# Nanobody mutations against a Micrococcales cupin domain

The surface this nanobody covers is made mostly of β-strands and their neighbouring loops, with aromatic side chains set among acidic and basic ones. It belongs to the target, an (S)-ureidoglycine aminohydrolase cupin domain-containing protein from Micrococcales. All structures and statements about binding here are predictions from modelled interfaces, not measurements.

Target sequence: MSYRLWAREDLRTGIWEVTPGEFKSTRPGYDEICQILSGSGTITEPDGSSFEIGPGTLFVTPAGWEGHWTIRETVRKMWVVKNVPADAEQ

Starting nanobody: QVQLQESGGGLVQAGGSLRLSCAGSGRISSNYIMAWFRQAPGKEREFVSSIHLGTGSPVYRDSVKGRFTIARDNAANAVYLQMNSLKPEDTAVYYCAAGRYEFDFDYWGQGTQVTVSS

Predicted starting complex, target first:
């Protein structure tokens, strides 16, 4: 569940909520700044490293990032997304 | 702007297959993601699969990986979800979505029912 709070052409912010479960996420062509407001879980990255998320956890998932999320308690997250400039590809 | 139309839903026996289609009207930028979500009765809508239109890179929910395949057809302005080895727990209304960012989609279809009976 995602609730968009504010948007411009290349930048958005909002709130996201997910119940317990597992999923993979990616960041094609954009960066995301994340701060966990409530809940708990673990993020595992492709190199096998992982970190816990909980209230107050602040992290960035840059363009091209991949991660596997294991949600133990319903997570509520503030997010900011910013496009990577398209001129780097043309 | 962009309108999305799902098709291909129906009733199928467990172990069977269905192919969902999502056709978009209007131009969809190659930096967009198209995705499938589903919602079963009494449950929240959940992510199933997505594909980046520019790169063709797919993402799958773990529980469908290996059984479902997402594909794009940019010339037809469409994406498809091939669903194999269907299980009763796959029963849901399946929604197509499109947007620039994962999990924050600007366009949604009306949904197509998939029912898997034993």

Numbering is sequential along each chain, not by an antibody scheme. Mutations are always in the nanobody, and each candidate is built on and compared with the working design, the best one so far.

At the start, the nanobody's CDR3 runs along the target from Ser2 and Arg4 to the loop around Pro28, where CDR1 and CDR2 also make contact.

## Phenylalanine 103 to histidine, phenylalanine 105 to serine

With histidine at 103 and serine at 105, the modelled interface deteriorates. Phe103 has a backbone hydrogen bond to target Ser2, and Phe105 only grazes target Arg4. The candidate has no reliable pose, and these sparse contacts do not explain why. The starting nanobody remains the working design.

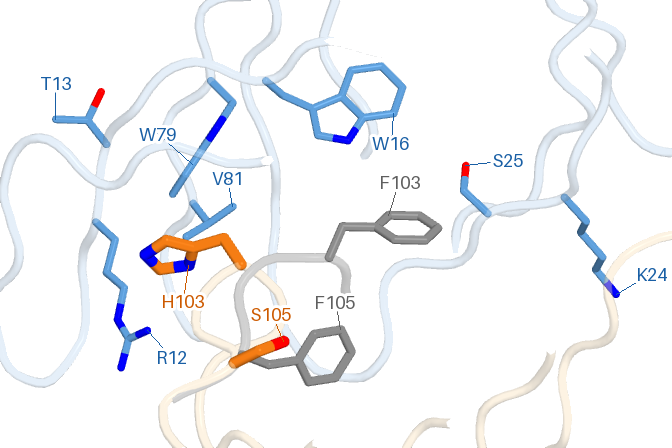
Phenylalanine 103 to histidine and phenylalanine 105 to serine, laid onto the earlier pose, with old side chains gray, new ones orange and target residues, including Trp16 and Trp79, blue. Each close-up shows one of several predicted models, with close polar atoms joined by dashes; the text follows the consensus of the predictions, so the two can differ.

## Valine 59 to tyrosine, phenylalanine 103 to serine

Tyrosine at 59 and serine at 103 greatly increase predicted affinity. In CDR2, Tyr59 keeps valine's contact with target Lys24 and also reaches Thr26. Ser103 gives up the backbone bond to target Ser2, but nestles against Trp16 and Trp79 and hydrogen bonds to Glu32 and Lys77. A small hydroxyl side chain plausibly suits this spot because it can bond with both acid and base.

The framework joins in too: Arg61 bonds to the backbone of target Pro20, and Glu44 rests on target Thr19, though near the like-charged Glu17. The mutations cannot be credited separately, and both enter the working design.

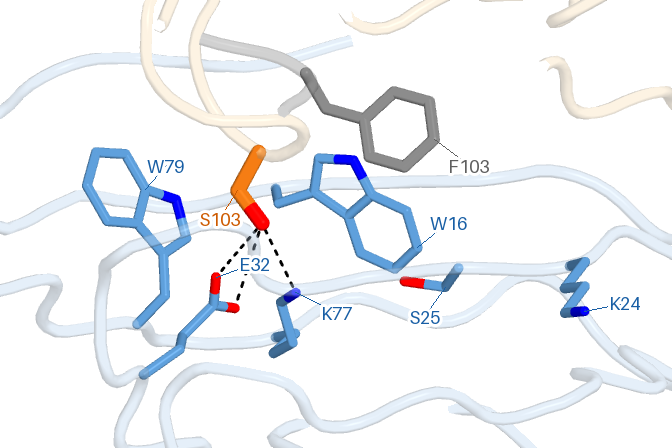
Phenylalanine 103 to serine, with target Trp16, Glu32, Lys77 and Trp79.

## Aspartate 104 to isoleucine

Changing aspartate 104 to isoleucine is predicted to destabilize the complex severely. Asp104, in CDR3, forms salt bridges with target Arg4 and Arg12, hydrogen bonds to Ser2 and lies against Arg4 and Trp79. Isoleucine offers the arginines no countercharge, which probably explains why the model cannot place this candidate. Aspartate stays.

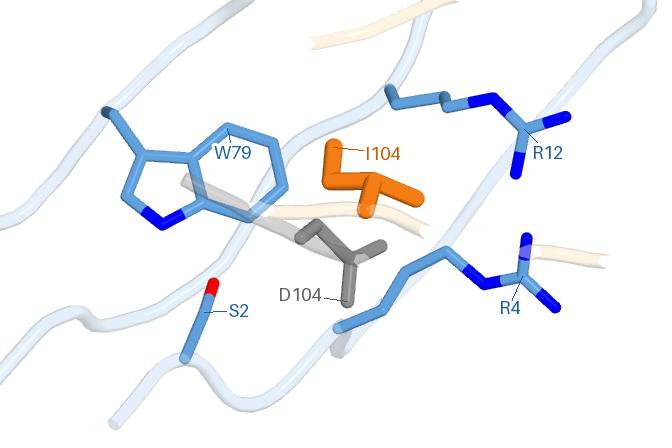
Aspartate 104 to isoleucine, with target Ser2, Arg4, Arg12 and Trp79.

## Tyrosine 59 to valine, arginine 100 to aspartate

With valine back at 59 and aspartate at 100, the nanobody is far less likely to bind, by the model. Arg100, in CDR3, hydrogen bonds to the backbone of target Pro28 and Gly29, whereas aspartate is short and cannot donate such bonds. Valine also lacks tyrosine's reach toward target Thr26. Either could account for the lack of a dependable pose, and neither is kept.

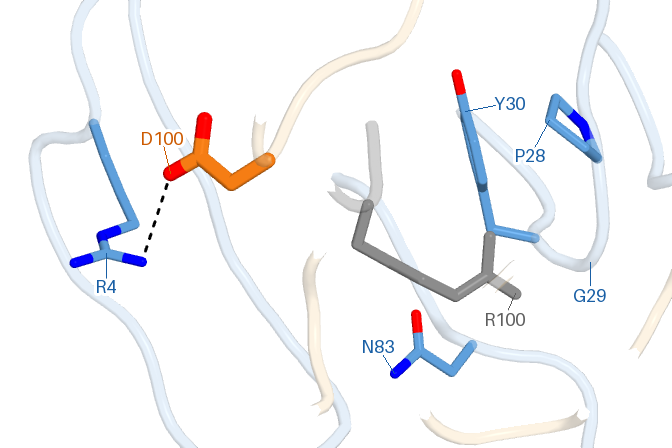
Arginine 100 to aspartate, with target Pro28, Gly29 and Tyr30.

## Asparagine 31 to arginine, phenylalanine 105 to tyrosine

The modelled interface improves when 31 becomes arginine and 105 becomes tyrosine. Asn31, in CDR1, has no persistent contact, while Arg31 brushes target Asn83 and Glu89. Tyr105 skims target Ser2 and Arg4 just as phenylalanine does, and Arg100 stops lying against target Gly29. Attraction to Glu89 may help, but such light contacts leave the gain largely unexplained. Both mutations are carried forward.

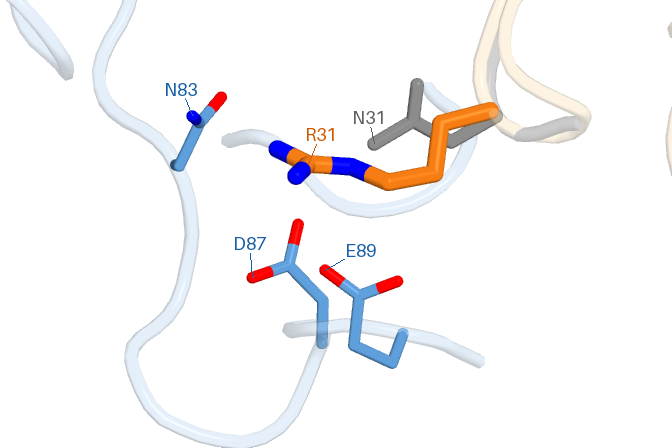
Asparagine 31 to arginine, with target Asn83, Asp87 and Glu89.

## Glutamate 102 to aspartate, serine 103 to asparagine

Aspartate at 102 with asparagine at 103 sharply decreases predicted affinity. Asp102 keeps glutamate's salt bridge to target Arg27 and adds a bond to Tyr30, but loses the packing on Ser25 and Thr26 and sits near the negative Glu32. Asn103 holds on to target Trp16, Trp79 and Glu32 and makes a backbone bond to Ser2, but loses Lys77. Arg61 also releases target Pro20. Side-chain length seems to matter here, although the effects are not separated. Both mutations are dropped.

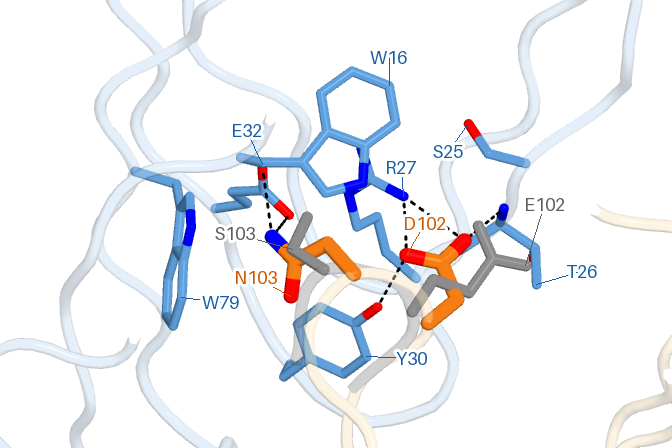
Glutamate 102 to aspartate and serine 103 to asparagine, with target Trp16, Arg27, Glu32 and Trp79.

## Isoleucine 33 to aspartate, tyrosine 101 to lysine

Placing aspartate at 33 and lysine at 101 makes the modelled interface deteriorate badly, with no settled pose. Ile33, in CDR1, rests on target Pro28. Tyr101, in CDR3, lies among target Arg12, Tyr30, Val81 and Asn83 and hydrogen bonds to Asn83. Both mutations put charge where there is nonpolar packing, and lysine may also repel Arg12. The working design is unchanged.

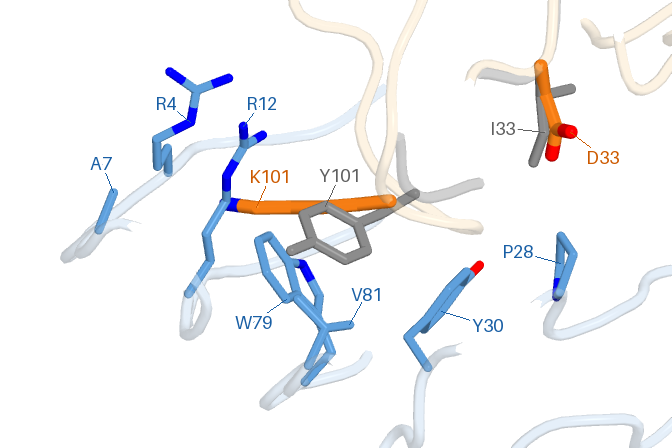
Isoleucine 33 to aspartate and tyrosine 101 to lysine, laid onto the earlier pose, with target Arg12, Pro28, Tyr30 and Val81.

## Tyrosine 101 to serine, serine 103 to lysine

Serine at 101 and lysine at 103 leave the nanobody much less likely to bind, by the model, which finds no convincing pose. Serine has a hydroxyl but no ring to cover target Tyr30 and Val81. Lysine could pair with target Glu32, yet would bring length and positive charge next to Lys77. Neither is retained.

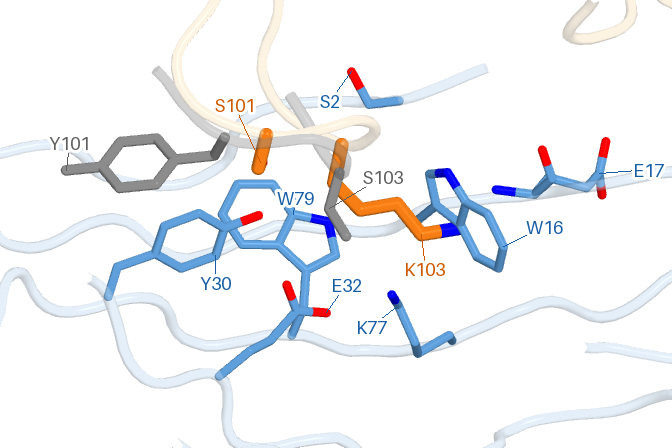
Tyrosine 101 to serine and serine 103 to lysine, laid onto the earlier pose, with target Trp16, Tyr30, Glu32 and Lys77.

## Arginine 100 to asparagine, tyrosine 101 to leucine

Predicted affinity decreases steeply with asparagine at 100 and leucine at 101. Asparagine may be too short for arginine's bonds to the target's Pro28 and Gly29 backbone. Leucine is hydrophobic but has neither a flat ring nor a hydroxyl for target Asn83. The pose becomes uncertain, and the pair is discarded.

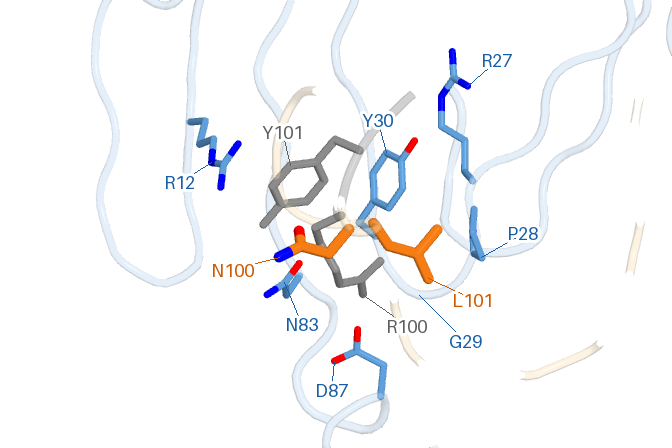
Arginine 100 to asparagine and tyrosine 101 to leucine, laid onto the earlier pose, with target Pro28, Gly29, Tyr30 and Asn83.

## Serine 103 to tyrosine

Tyrosine in place of serine 103 is predicted to destabilize the complex greatly, and no trustworthy pose emerges. The hydroxyl is still there, but on a ring probably too large for serine's place between target Trp16, Trp79, Glu32 and Lys77. The similarly bulky starting phenylalanine does not make those contacts either. Serine stays.

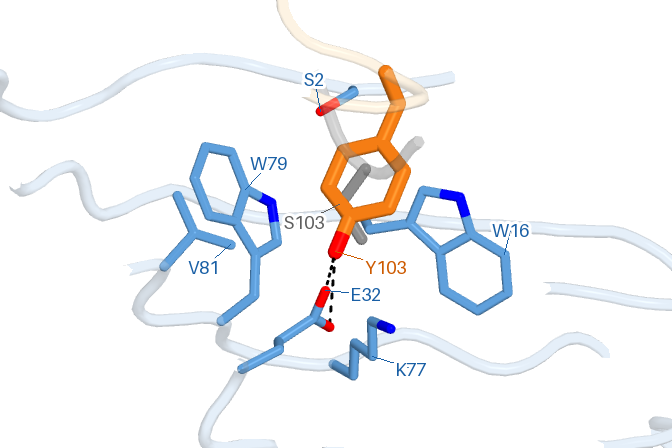
Serine 103 to tyrosine, with target Trp16, Glu32, Lys77 and Trp79.

## Arginine 100 to methionine

The modelled interface deteriorates markedly when arginine 100 becomes methionine. The bonds to the target's Pro28 and Gly29 backbone disappear, leaving glancing contact with Tyr30 and Asn83. Glu102 gains a bond to target Thr26, while Arg61 loses its bond to Pro20. Since methionine is also long and flexible, arginine's charged, hydrogen-donating tip appears to be what counts. Arginine is kept.

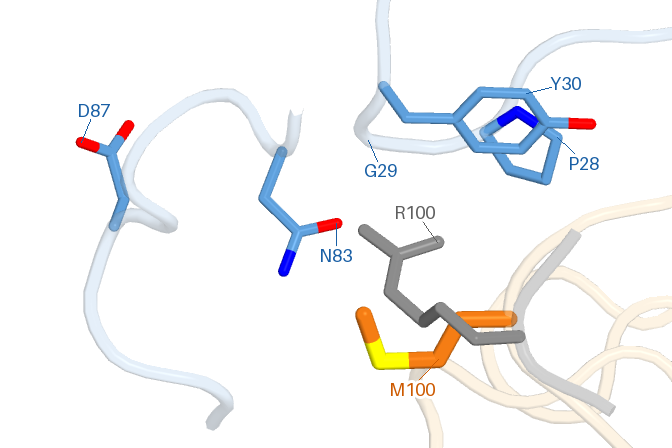
Arginine 100 to methionine, with target Pro28, Gly29, Tyr30 and Asn83.

## Serine 103 to glycine, aspartate 104 to asparagine

Glycine at 103 together with asparagine at 104 causes a large decrease in predicted affinity. Glycine has no hydroxyl for target Glu32 and Lys77. Asparagine keeps aspartate's shape but cannot form salt bridges with target Arg4 and Arg12. The model cannot settle on a pose, either loss could be responsible, and both mutations are set aside.

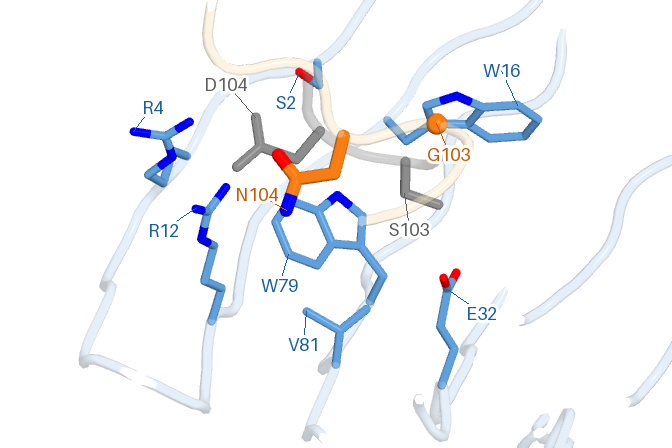
Serine 103 to glycine and aspartate 104 to asparagine, laid onto the earlier pose, with target Arg4, Arg12, Trp16 and Glu32.

## Serine 103 to aspartate

By the model, changing serine 103 to aspartate makes binding far less likely. Asp103 still lies against target Trp16 and Trp79, and gains a salt bridge to Lys77 and a backbone bond to Ser2. However, Glu32 turns from a bonding partner into a nearby like charge, which probably outweighs those gains. Elsewhere, Glu102 bonds to target Thr26, but Tyr59 and Arg61 lose their bonds to target Glu66 and Pro20, respectively. The working design keeps serine.

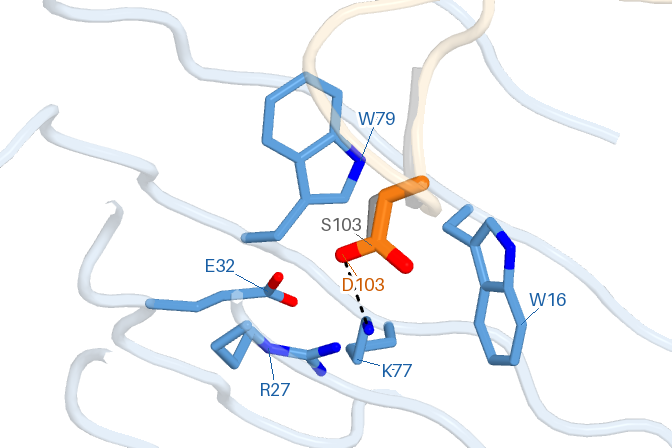
Serine 103 to aspartate, with target Trp16, Glu32, Lys77 and Trp79.

## Arginine 100 to methionine, tyrosine 101 to asparagine

Methionine at 100 plus asparagine at 101 is predicted to destabilize the complex strongly, leaving no credible pose. Asparagine is probably too small to replace tyrosine against target Arg12, Tyr30 and Val81. Methionine is already costly alone, however, so asparagine's share is unclear. Neither goes forward.

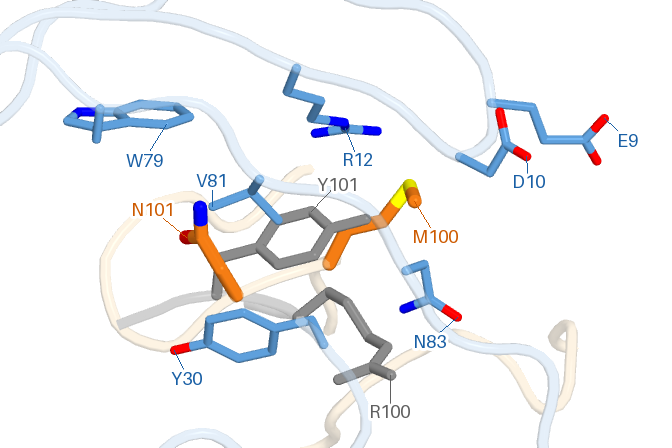
Arginine 100 to methionine and tyrosine 101 to asparagine, with target Arg12, Tyr30, Val81 and Asn83.

## Serine 30 to lysine, glutamate 102 to tryptophan

With lysine at 30 and tryptophan at 102, the modelled interface deteriorates drastically and the pose is unresolved. Ser30, in CDR1, has no lasting target contact. Glu102 pairs with target Arg27 and fits against Ser25 and Thr26, so a bulky, neutral ring there is the likelier cause, though it is not tested alone. The pair is dropped.

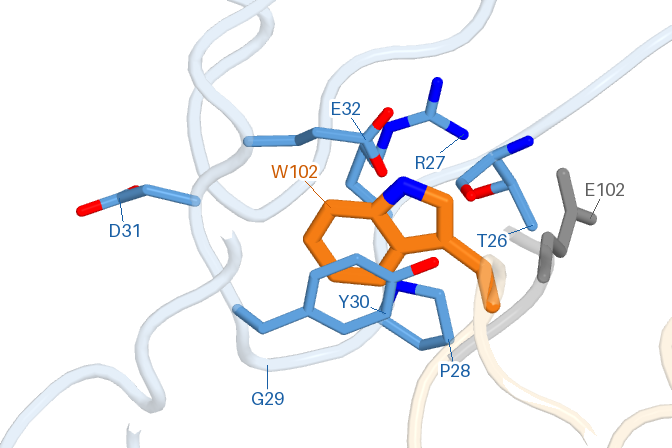
Glutamate 102 to tryptophan, laid onto the earlier pose, with target Thr26, Arg27 and Tyr30.

## Arginine 31 to glutamate

Swapping arginine 31 for glutamate decreases predicted affinity. The faint contacts with target Asn83 and Glu89 vanish, and nothing steady replaces them. This suggests that positive charge suits the target's acidic tail better than negative charge does. Arginine remains.

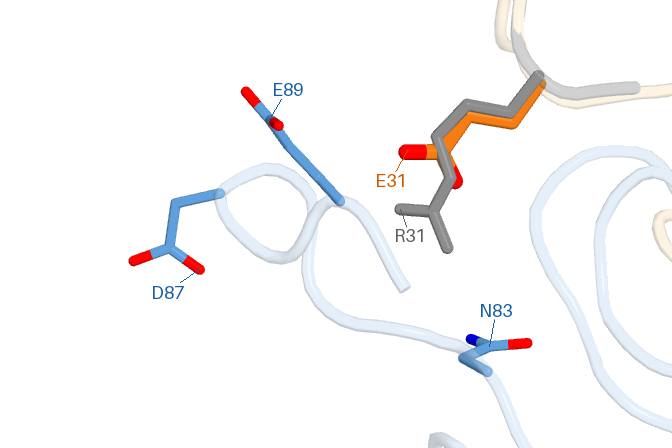
Arginine 31 to glutamate, with target Asn83, Asp87 and Glu89.

## Isoleucine 33 to leucine

Leucine in place of isoleucine 33 is predicted to stabilize the complex. Leu33 keeps the contact with target Pro28 and adds Thr26, as Glu102 stops packing there. Tyr59 now hydrogen bonds to target Thr26 and lies against Glu66, and framework Tyr60 forms a backbone-to-backbone bond with target Lys24. Moving the side chain's branch outward seems to let this side of the nanobody seat more closely. Leu33 joins the working design.

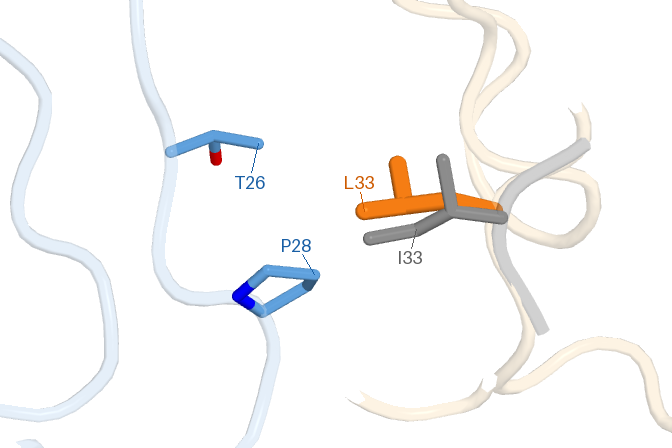
Isoleucine 33 to leucine, with target Thr26 and Pro28.

## Arginine 100 to aspartate, tyrosine 105 to phenylalanine

Aspartate at 100, with phenylalanine restored at 105, makes the nanobody much less likely to bind, by the model, and gives no firm pose. Tyr105 only grazes target Arg4, and earlier designs dock with phenylalanine there. Losing arginine's bonds to the target's Pro28 and Gly29 backbone is therefore the more plausible cause. Neither mutation is kept.

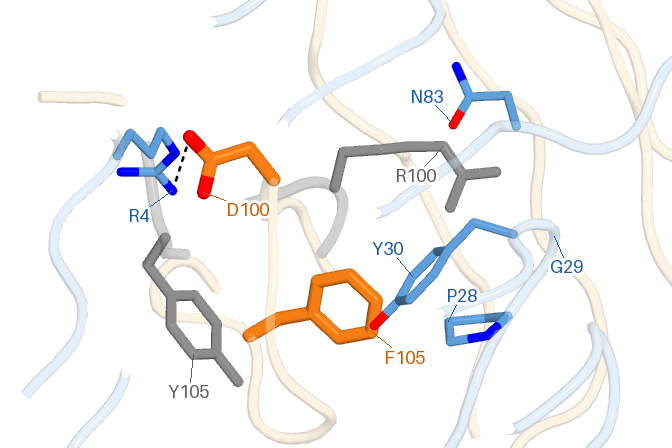
Arginine 100 to aspartate and tyrosine 105 to phenylalanine, with target Arg4, Pro28 and Gly29.

## Histidine 52 to asparagine

Predicted affinity is essentially unchanged when histidine 52 becomes asparagine. His52, in CDR2, rests on target Pro28, which the smaller Asn52 only brushes. That contact apparently contributes little, perhaps because Leu33 also covers the proline. The working design retains histidine.

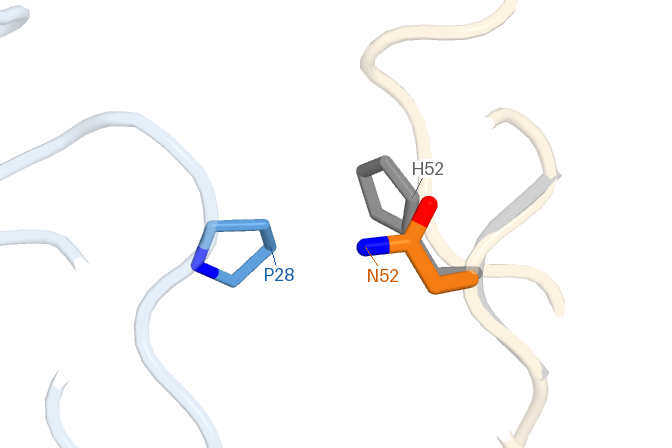
Histidine 52 to asparagine, with target Pro28.

## The resulting design

The best design overall carries Arg31, Leu33, Tyr59, Ser103 and Tyr105. Its predicted affinity is far higher than the starting nanobody's, and its interface is modelled with confidence.

Final sequence: QVQLQESGGGLVQAGGSLRLSCAGSGRISSRYLMAWFRQAPGKEREFVSSIHLGTGSPYYRDSVKGRFTIARDNAANAVYLQMNSLKPEDTAVYYCAAGRYESDYDYWGQGTQVTVSS

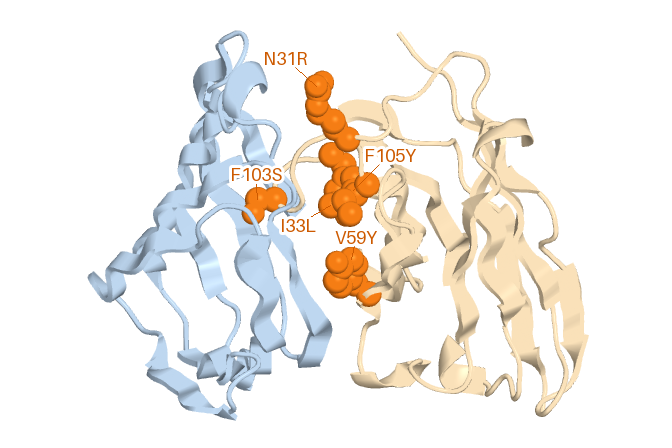
The whole final complex, with the target pale blue, the nanobody pale orange and the side chains that differ from the start as orange spheres.

## What this target wants from a binder

The predictions favor an interface carried by CDR3. They call for arginine at 100 to bond to the backbone of target Pro28 and Gly29, and for a small, neutral serine at 103 between target Glu32 and Lys77. Aspartate at 104 meets target Arg4 and Arg12, as does the untested Asp106. Tyrosine at 101, against target Tyr30, Val81 and Asn83, and glutamate at 102, paired with target Arg27, also look important, though each is changed only alongside another mutation.

Around this core, the model favors leucine at 33 on target Thr26 and Pro28, and arginine over glutamate at 31. Tyrosine at 59 covers target Lys24, Thr26 and Glu66, but its own contribution is not isolated. Position 52 tolerates asparagine.

The predictions argue against bulk or charge at 103, against removing the charges at 100, 102 and 104, and against giving up the aromatic ring at 101.